The site on this acyl carrier protein from Chloroflexota posed a mixed chemical problem: a greasy, methionine-rich helical surface with acidic and small polar side chains in and around it. An antibody Fv had to cover the methionines without stripping water from those polar groups and leaving them unpaired.

Target: MNGASILETTDTQITDKVRDVLAATFNVDASEVSPELEFGDLPQWDSMGHMDVMMALEESFGFEINAETISDLTSIALIVEHVNRKK

Starting Fv: VH: QVQLQQSDAELVKPGASVKISCKASGYTFTRYATHWAKQKPEQGLEWIGYIFPHFDVTKYNEKFKGKATLTADKSSSTAYMQLNSLTSEDSAVYFCKRQGFDHWGQGTTLTVSS VL: DIQMTQSPASLSVSVGETVTITCRASENIRNVLAWYQQKQGKSPQLLVYAASKLADGVPSRFSGSGSGTQYSLKINSLQSEDFGSYYCQHYGPGTETFGGGTRLEIK

Co-folded model of the target and the binder:
């Protein structure tokens, strides 16, 4: 493996973990949670489901949930970016 | 059955403070934000802010910072909104609601008169 | 934050007419939009959620439509009980934004 493959695998691993967290939260198969998924794309990811997502993210990744993260973490990509910033 | 029961109407003098309550039942209170809105007579709804008890998080509409303070008592499943330094512009009906679209309190009428 | 612009602010119409009320969002809200009816002295009552889904018990003369930034509530063949105020709401994550409202009055 070269260095580019390791970096891609790390980003892929975080993306796949976020997808698994949301899939578990929504009680759906991970294949239904695409890497491009955004708030409102699934019926389960509405305002009520969003608070469940915030709780699951705190539990899984340990970062602080505050008013900014509740408002900003509205897609898989944005969640992954946030997790990467905490590294 | 989800219900949000608000405290009774208030008649107060300018300069006073008031604390409006919103008791939740039929759901896990701490897992949802409780939002507050203001409606002056024959006017629209203004969003005031929310409290999310699980994280002890509040957020305010900038217009209401310093005017409103949102708190919650987890043990009684009750949200509170305190309004300070009351003027006639604060006379309105105030609603609490659960995050989302379908569960509103009945409203609390506040009248500020000299 | 997302801004909601509702129009018209008021309408004077007769029973039997058809009315369309619109809401424009400042950005794509992905159909996370509700419509409410409010009678004087009452809390808002849900008509439509997810832009187009009719709430239980709401007459079929009400319909919601739209996507992206443009949304509408249509009321076919107005009845006397339909007069009152109407609001759109984006119920997005972390904040809730209301349209300015539409007062629907008897002509």
């Amino acid at each position: 493996m070269n260095g580019a493959s390791i970096l891609e695998t790390t980003d892929t691993q975080i993306t796949d973990k976020v997808r698994d967290v949301l899939a578990a939260t929504f009680n759906v198969d991970a294949s239904e949670v695409s890497p491009e998924l955004e708030f409102g794309d699934l019926p389960q990811w509405d305002s009520m489901g969003h608070m469940d997502v915030m709780m699951a993210l705190e539990e899984s990744f340990g970062f602080e949930i505050n008013a900014e993260t509740i408002s900003d973490l509205t897609s898989i990509a944005l969640i992954v970016e946030h997790v990467n910033r905490k590294k | 059955q989800v219900q949000l029961q608000q405290s009774d109407a208030e008649l107060v003098k300018p300069g006073a403070s008031v604390k409006i309550s919103c008791k939740a039942s039929g759901y896990t209170f701490t897992r949802y934000a409780t939002h507050w809105a203001k409606q002056k007579p024959e006017q629209g709804l203004e969003w005031i802010g929310y409290i999310f008890p699980h994280f002890d998080v509040t957020k305010y509409n900038e217009k209401f910072k310093g005017k409103a303070t949102l708190t919650a008592d987890k043990s009684s499943s009750t949200a509170y909104m305190q309004l300070n330094s009351l003027t006639s512009e604060d006379s309105a009906v105030y609603f609490c609601k659960r995050q989302g679209f379908d569960h509103w309190g009945q409203g609390t009428t506040l009248t500020v008169s000299s | 934050d997302i801004q909601m612009t509702q129009s018209p602010a008021s309408l004077s119409v007769s029973v039997g007419e058809t009315v369309t009320i619109t809401c424009r969002a400042s950005e794509n809200i992905r159909n996370v939009l509700a419509w409410y009816q409010q009678k004087q002295g009452k809390s808002p009552q849900l008509l439509v959620y997810a832009a187009s889904k009719l709430a239980d018990g709401v007459p079929s003369r009400f319909s919601g439509s739209g996507s992206g930034t443009q949304y509408s509530l249509k009321i076919n063949s107005l009845q006397s009980e339909d007069f009152g105020s109407y609001y759109c709401q984006h119920y997005g994550p972390g904040t809730e934004t209301f349209g300015g409202g539409t007062r629907l009055e008897i002509k």

Every structure here, and every gain, loss or tie, was computed rather than measured. Numbering is sequential along each chain, not by an antibody scheme, and residues not marked heavy or light belong to the target.

At the start, the heavy chain covered M48, M51, M54 and M55, and heavy R31 formed a salt bridge with D52. The light chain lay against F39 and H50, with light R30 pairing with E38 and D41.

## Candidate 1: heavy F52->L

Swapped into the starting design, the heavy F52->L change boosted predicted binding. In CDR-H2, the phenylalanine had touched M51 and I70, whereas leucine kept only M51. Elsewhere, heavy Y32 gained contact with M51 and a hydrogen bond to D52, and heavy R98 reached M48. The smaller side chain probably let neighbouring loops settle closer. This became the template, the best design so far and the base for further changes.

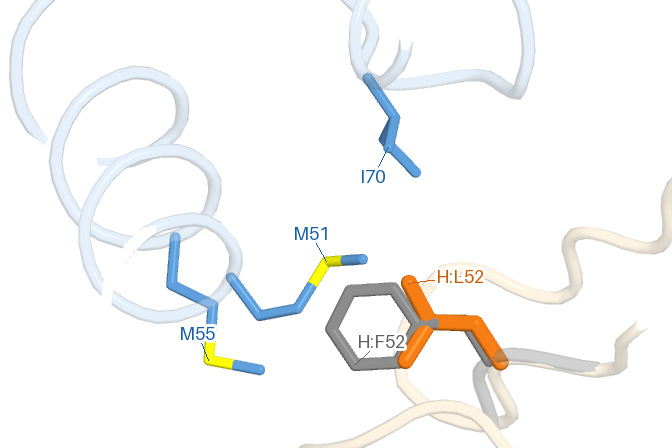
Heavy F52->L near M51, M55 and I70, with the old side chain gray, the new one orange and target residues blue. Dashes in these pictures mark polar contacts in a single prediction; the description keeps to bonds found in a majority of the models.

## Candidate 2: heavy Q99->L + light V32->F

In terms of predicted binding, heavy Q99->L + light V32->F made the Fv far inferior to the template. The CDR-H3 glutamine had hydrogen-bonded to the backbone and side chain of S47, which leucine could merely touch. The CDR-L1 phenylalanine kept F39 and added G40, but heavy Y32 lost its bond to D52, heavy L52 left M51, and light R30 lost its packing against E38. This pair alone could not apportion the blame.

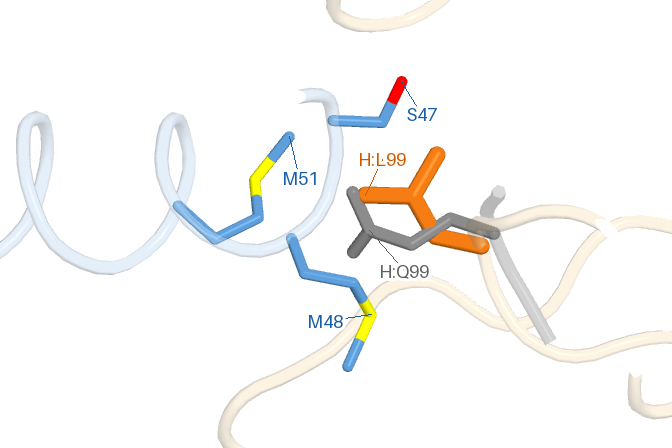
Heavy Q99->L with target S47, M48 and M51.

## Candidate 3: heavy Q99->Y

Following heavy Q99->Y, the Fv was predicted to bind far more weakly. The complex could not be placed reliably, so the new contacts were unknown. A bulky ring probably could not mimic a slim amide that bonded to S47 while lying against M48 and M51.

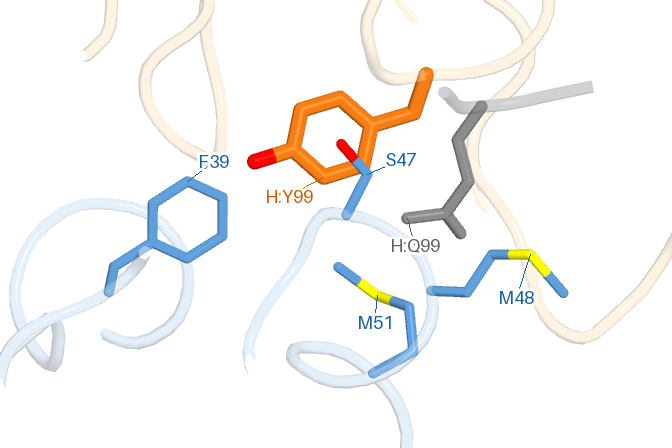
Heavy Q99->Y with target F39, S47, M48 and M51.

## Candidate 4: heavy R31->W + heavy Q99->Y

The heavy R31->W + heavy Q99->Y changes severely compromised predicted affinity, again without a trustworthy geometry. In CDR-H1, the arginine had touched M55 and paired with D52, a salt bridge tryptophan cannot make. Since the tyrosine was already very damaging alone, the tryptophan's effect remained unknown.

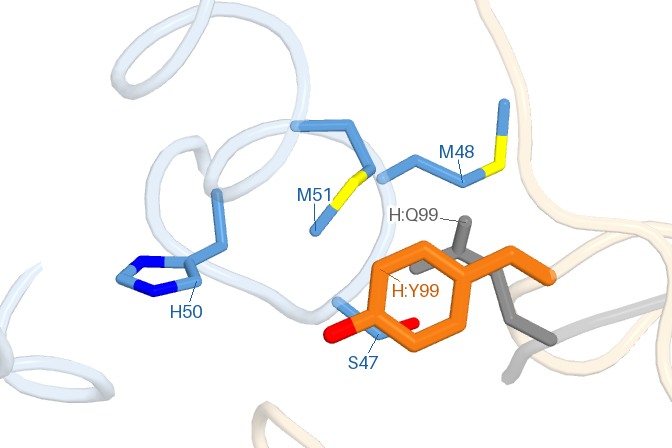
Heavy Q99->Y with target S47, M48, H50 and M51.

## Candidate 5: light P93->Y

Light P93->Y was evaluated next, and was expected to bind far more weakly than the template. The CDR-L3 proline had rested against F39 and H50, and the variant gave no dependable contacts to compare. Tyrosine may have been too large, or the loop may have needed proline's rigidity.

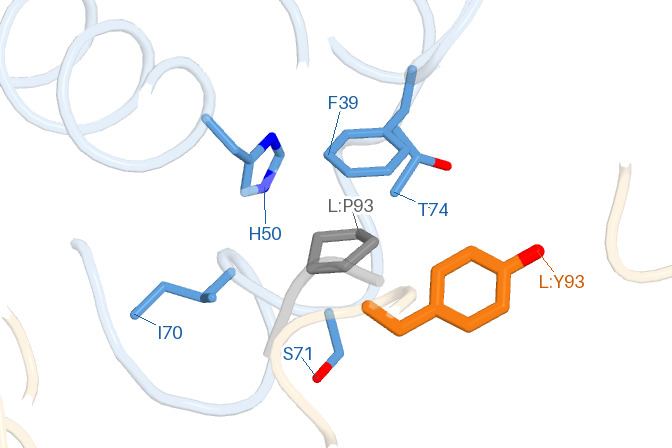
Light P93->Y, laid onto the template's pose, with target F39, H50, I70, S71 and T74.

## Candidate 6: heavy T58->N

Built from the template, the heavy T58->N variant was modelled as neither appreciably stronger nor weaker. The CDR-H2 threonine had only grazed A67, and asparagine made no lasting contact. Heavy K59 lost its hydrogen bond to S71, apparently at little cost. The template stayed as it was.

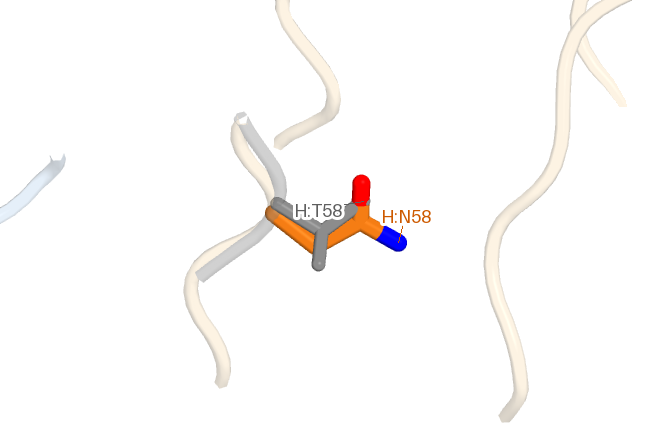
Heavy T58->N, with no target residue near enough to draw.

## Candidate 7: heavy L52->I + heavy H54->Y

Introduced into the template, heavy L52->I + heavy H54->Y improved computed binding. Both CDR-H2 positions kept their partners, isoleucine against M51 and tyrosine against M55, while heavy K59 lost its bond to S71. The contacts did not explain the gain. A broader ring or a differently branched side chain may have fitted the flexible methionines better, but neither was tested alone. Both were carried forward in the new template.

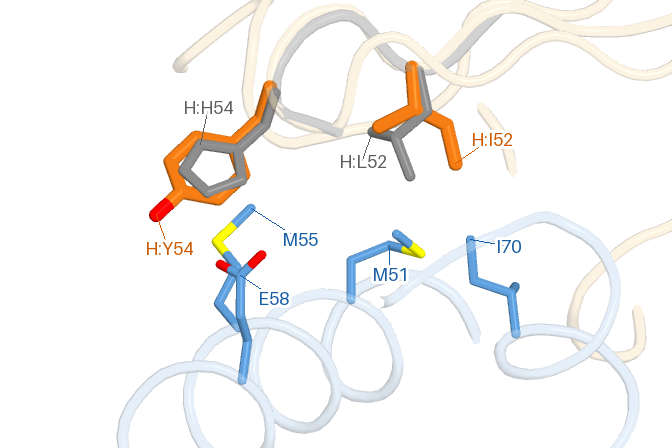
Heavy L52->I + heavy H54->Y with target M51, M55, E58 and I70.

## Candidate 8: heavy Y32->L + light T95->I

For predicted binding, heavy Y32->L + light T95->I left the Fv inferior to the template. Leucine in CDR-H1 still covered M48 and M51 but had no hydroxyl for D52, and heavy Q99 slipped off M48. In CDR-L3, isoleucine brushed S71 just as threonine had. The lost hydrogen bond seemed the likelier cause.

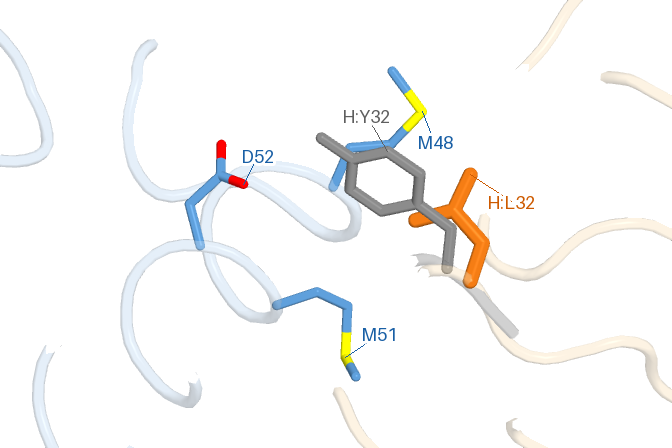
Heavy Y32->L with target M48, M51 and D52.

## Candidate 9: heavy F101->H + light E96->D

After heavy F101->H + light E96->D, the Fv was expected to bind about as strongly as before. Neither position, in CDR-H3 and CDR-L3 respectively, held the target steadily before or after. Heavy K59 regained its bond to S71 with no evident benefit, and the changes were not kept.

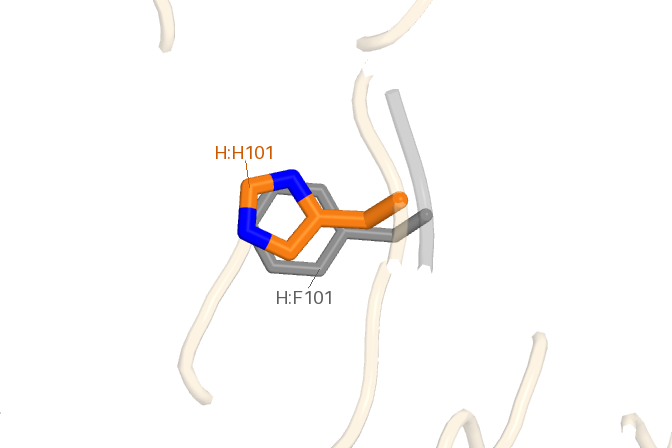
Heavy F101->H, with no target residue close enough to show.

## Candidate 10: light R30->E + light P93->L

The light R30->E + light P93->L changes sharply reduced computed affinity and left the binding mode uncertain. Glutamate in CDR-L1 would put a negative charge where arginine had paired with E38 and D41, while leucine removed the proline that fitted against F39 and H50. Either could have been enough.

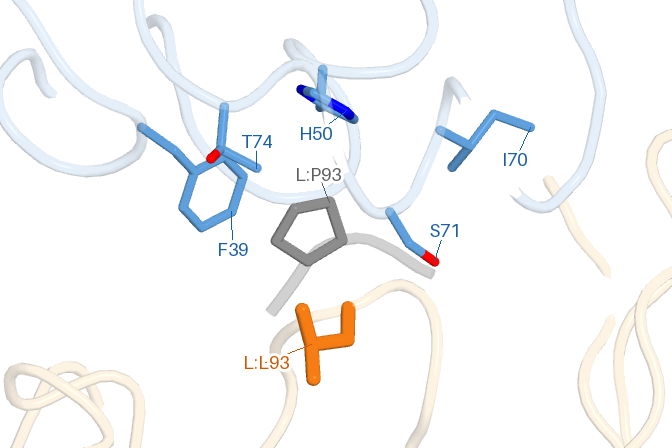
Light P93->L, laid onto the template's pose, with target F39, H50, I70, S71 and T74.

## Candidate 11: heavy Y50->M + light V32->K

On evaluation, heavy Y50->M + light V32->K was predicted to bind far more weakly than the template. No convincing arrangement of the complex emerged. The CDR-H2 tyrosine had only skimmed A67 and I70, though it may have supported its loop. Lysine brought length and charge to valine's nonpolar contact with F39, another plausible but unisolated cause.

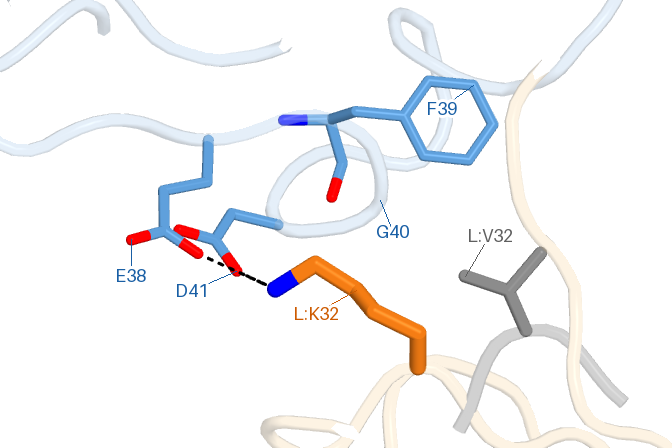
Light V32->K with target E38, F39, G40 and D41.

## Candidate 12: heavy Y54->R + heavy F55->Y

The heavy Y54->R + heavy F55->Y variant came out about level with the template in predicted binding. Arginine still lay against M55, presumably through its aliphatic stem. The new tyrosine kept M55 and I65 but gave up phenylalanine's contacts with M51, M54 and E58. Heavy Y32 added packing against D52, and heavy Q99 shifted its packing from M51 to S47. Gains and losses may have cancelled, and the template was retained.

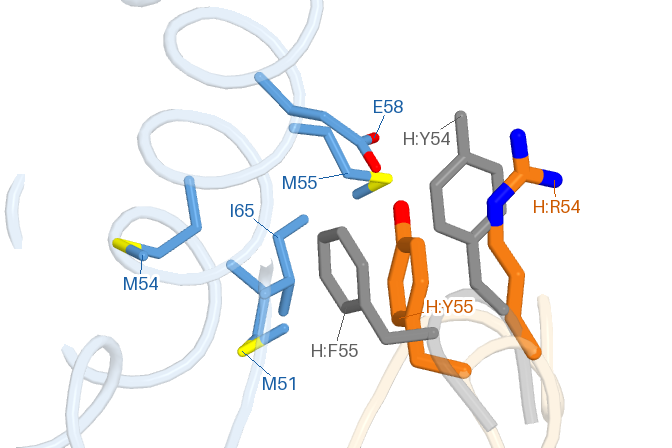
Heavy Y54->R + heavy F55->Y with target M51, M54, M55, E58 and I65.

## Candidate 13: heavy Y32->L

Placed alone in the template, heavy Y32->L greatly impaired modelled binding. Leucine kept M48 but lost M51 and the bond to D52, and heavy Q99 traded its hydrogen bond to the S47 side chain for simple packing. The tyrosine thus seemed to help position CDR-H3 as well. Why the loss was milder alongside light T95->I was unclear, given that residue's faint contact.

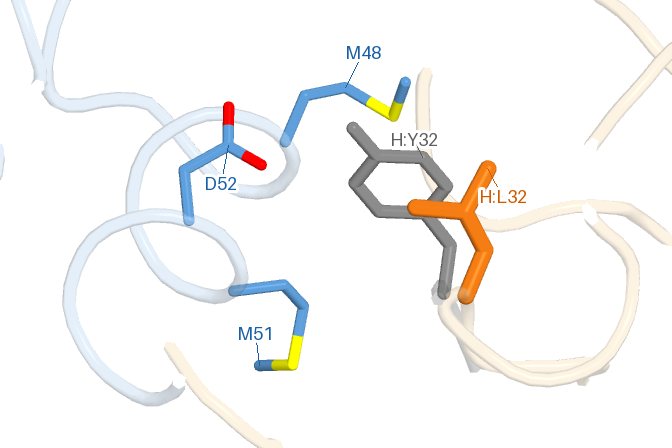
Heavy Y32->L beside target M48, M51 and D52.

## Candidate 14: heavy Q99->L

In computed binding, heavy Q99->L made the Fv far inferior to the template. Leucine touched S47, M48 and M51, but the glutamine's hydrogen bonds to S47 vanished, as did that from the heavy G100 backbone. With packing preserved, the missing polar anchor was the natural explanation.

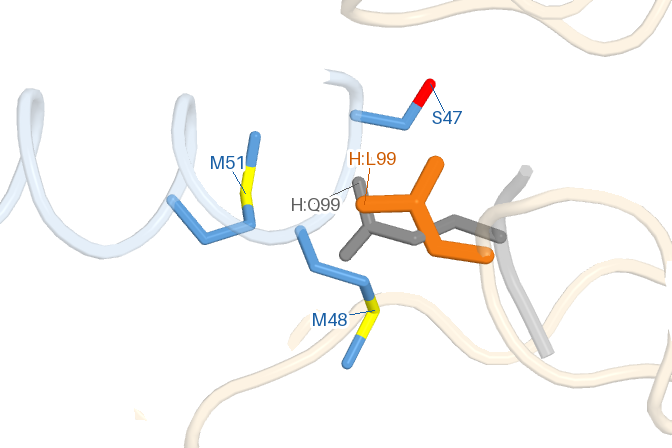
Heavy Q99->L beside target S47, M48 and M51.

## Candidate 15: heavy Y32->I + light R30->N

Following heavy Y32->I + light R30->N, the Fv was predicted to bind more weakly. Isoleucine touched S47 and M48 but lost M51 and D52. Asparagine stayed against E38 and replaced the salt bridges with hydrogen bonds to D41 and the F39 backbone. Heavy Y54 also left M55, and heavy F55 left M54 and E58. Either change could have caused this loosening, and neither was kept.

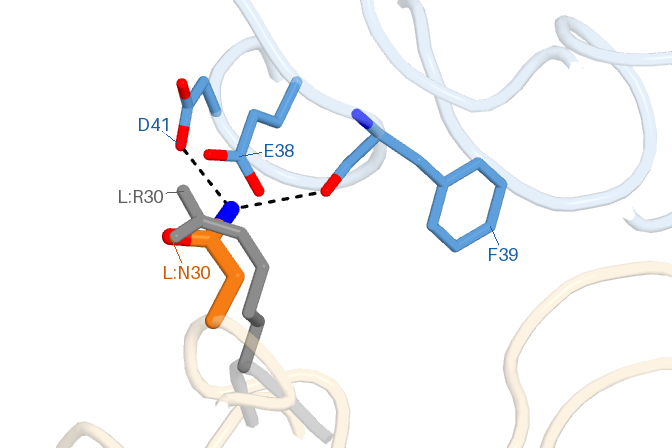
Light R30->N with target E38, F39 and D41.

## The final design and what the site favored

The best design was candidate 7, carrying heavy F52->I + heavy H54->Y relative to the start. It was predicted to bind far better than the starting Fv, with a confidently modelled interface.

Final Fv: VH: QVQLQQSDAELVKPGASVKISCKASGYTFTRYATHWAKQKPEQGLEWIGYIIPYFDVTKYNEKFKGKATLTADKSSSTAYMQLNSLTSEDSAVYFCKRQGFDHWGQGTTLTVSS VL: DIQMTQSPASLSVSVGETVTITCRASENIRNVLAWYQQKQGKSPQLLVYAASKLADGVPSRFSGSGSGTQYSLKINSLQSEDFGSYYCQHYGPGTETFGGGTRLEIK

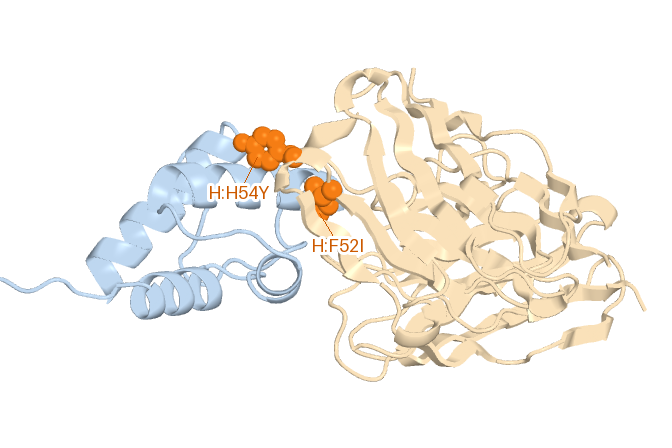
The final complex, with the target pale blue, the binder pale orange and side chains that differ from the start as orange spheres.

The predictions favored nonpolar cover for the methionines, held in register by polar anchors. The gains came in CDR-H2, with an aliphatic side chain replacing phenylalanine at heavy 52 against M51, and isoleucine there paired with tyrosine at heavy 54 against M55. Heavy F55 spread over the same patch, although arginine and tyrosine together at heavy 54 and 55 served about equally well.

The anchors were the heavy Q99 amide and heavy G100 backbone at S47, and heavy Y32, with its ring on M48 and M51 and its hydroxyl at D52. On the light chain, the models favored compact P93 against F39 and H50. Positive light R30 beside E38 and D41, and small, nonpolar light V32 on F39, also looked worth keeping, though both were changed only in pairs. The bond to S71 appeared dispensable.

The predictions argued against leucine or tyrosine at heavy 99, an aliphatic residue at heavy 32 and bulk at light 93, and less certainly against an acid at light 30. Even on so greasy a surface, they did not favor giving up the hydrogen bonds to S47 or D52 for plain hydrocarbon.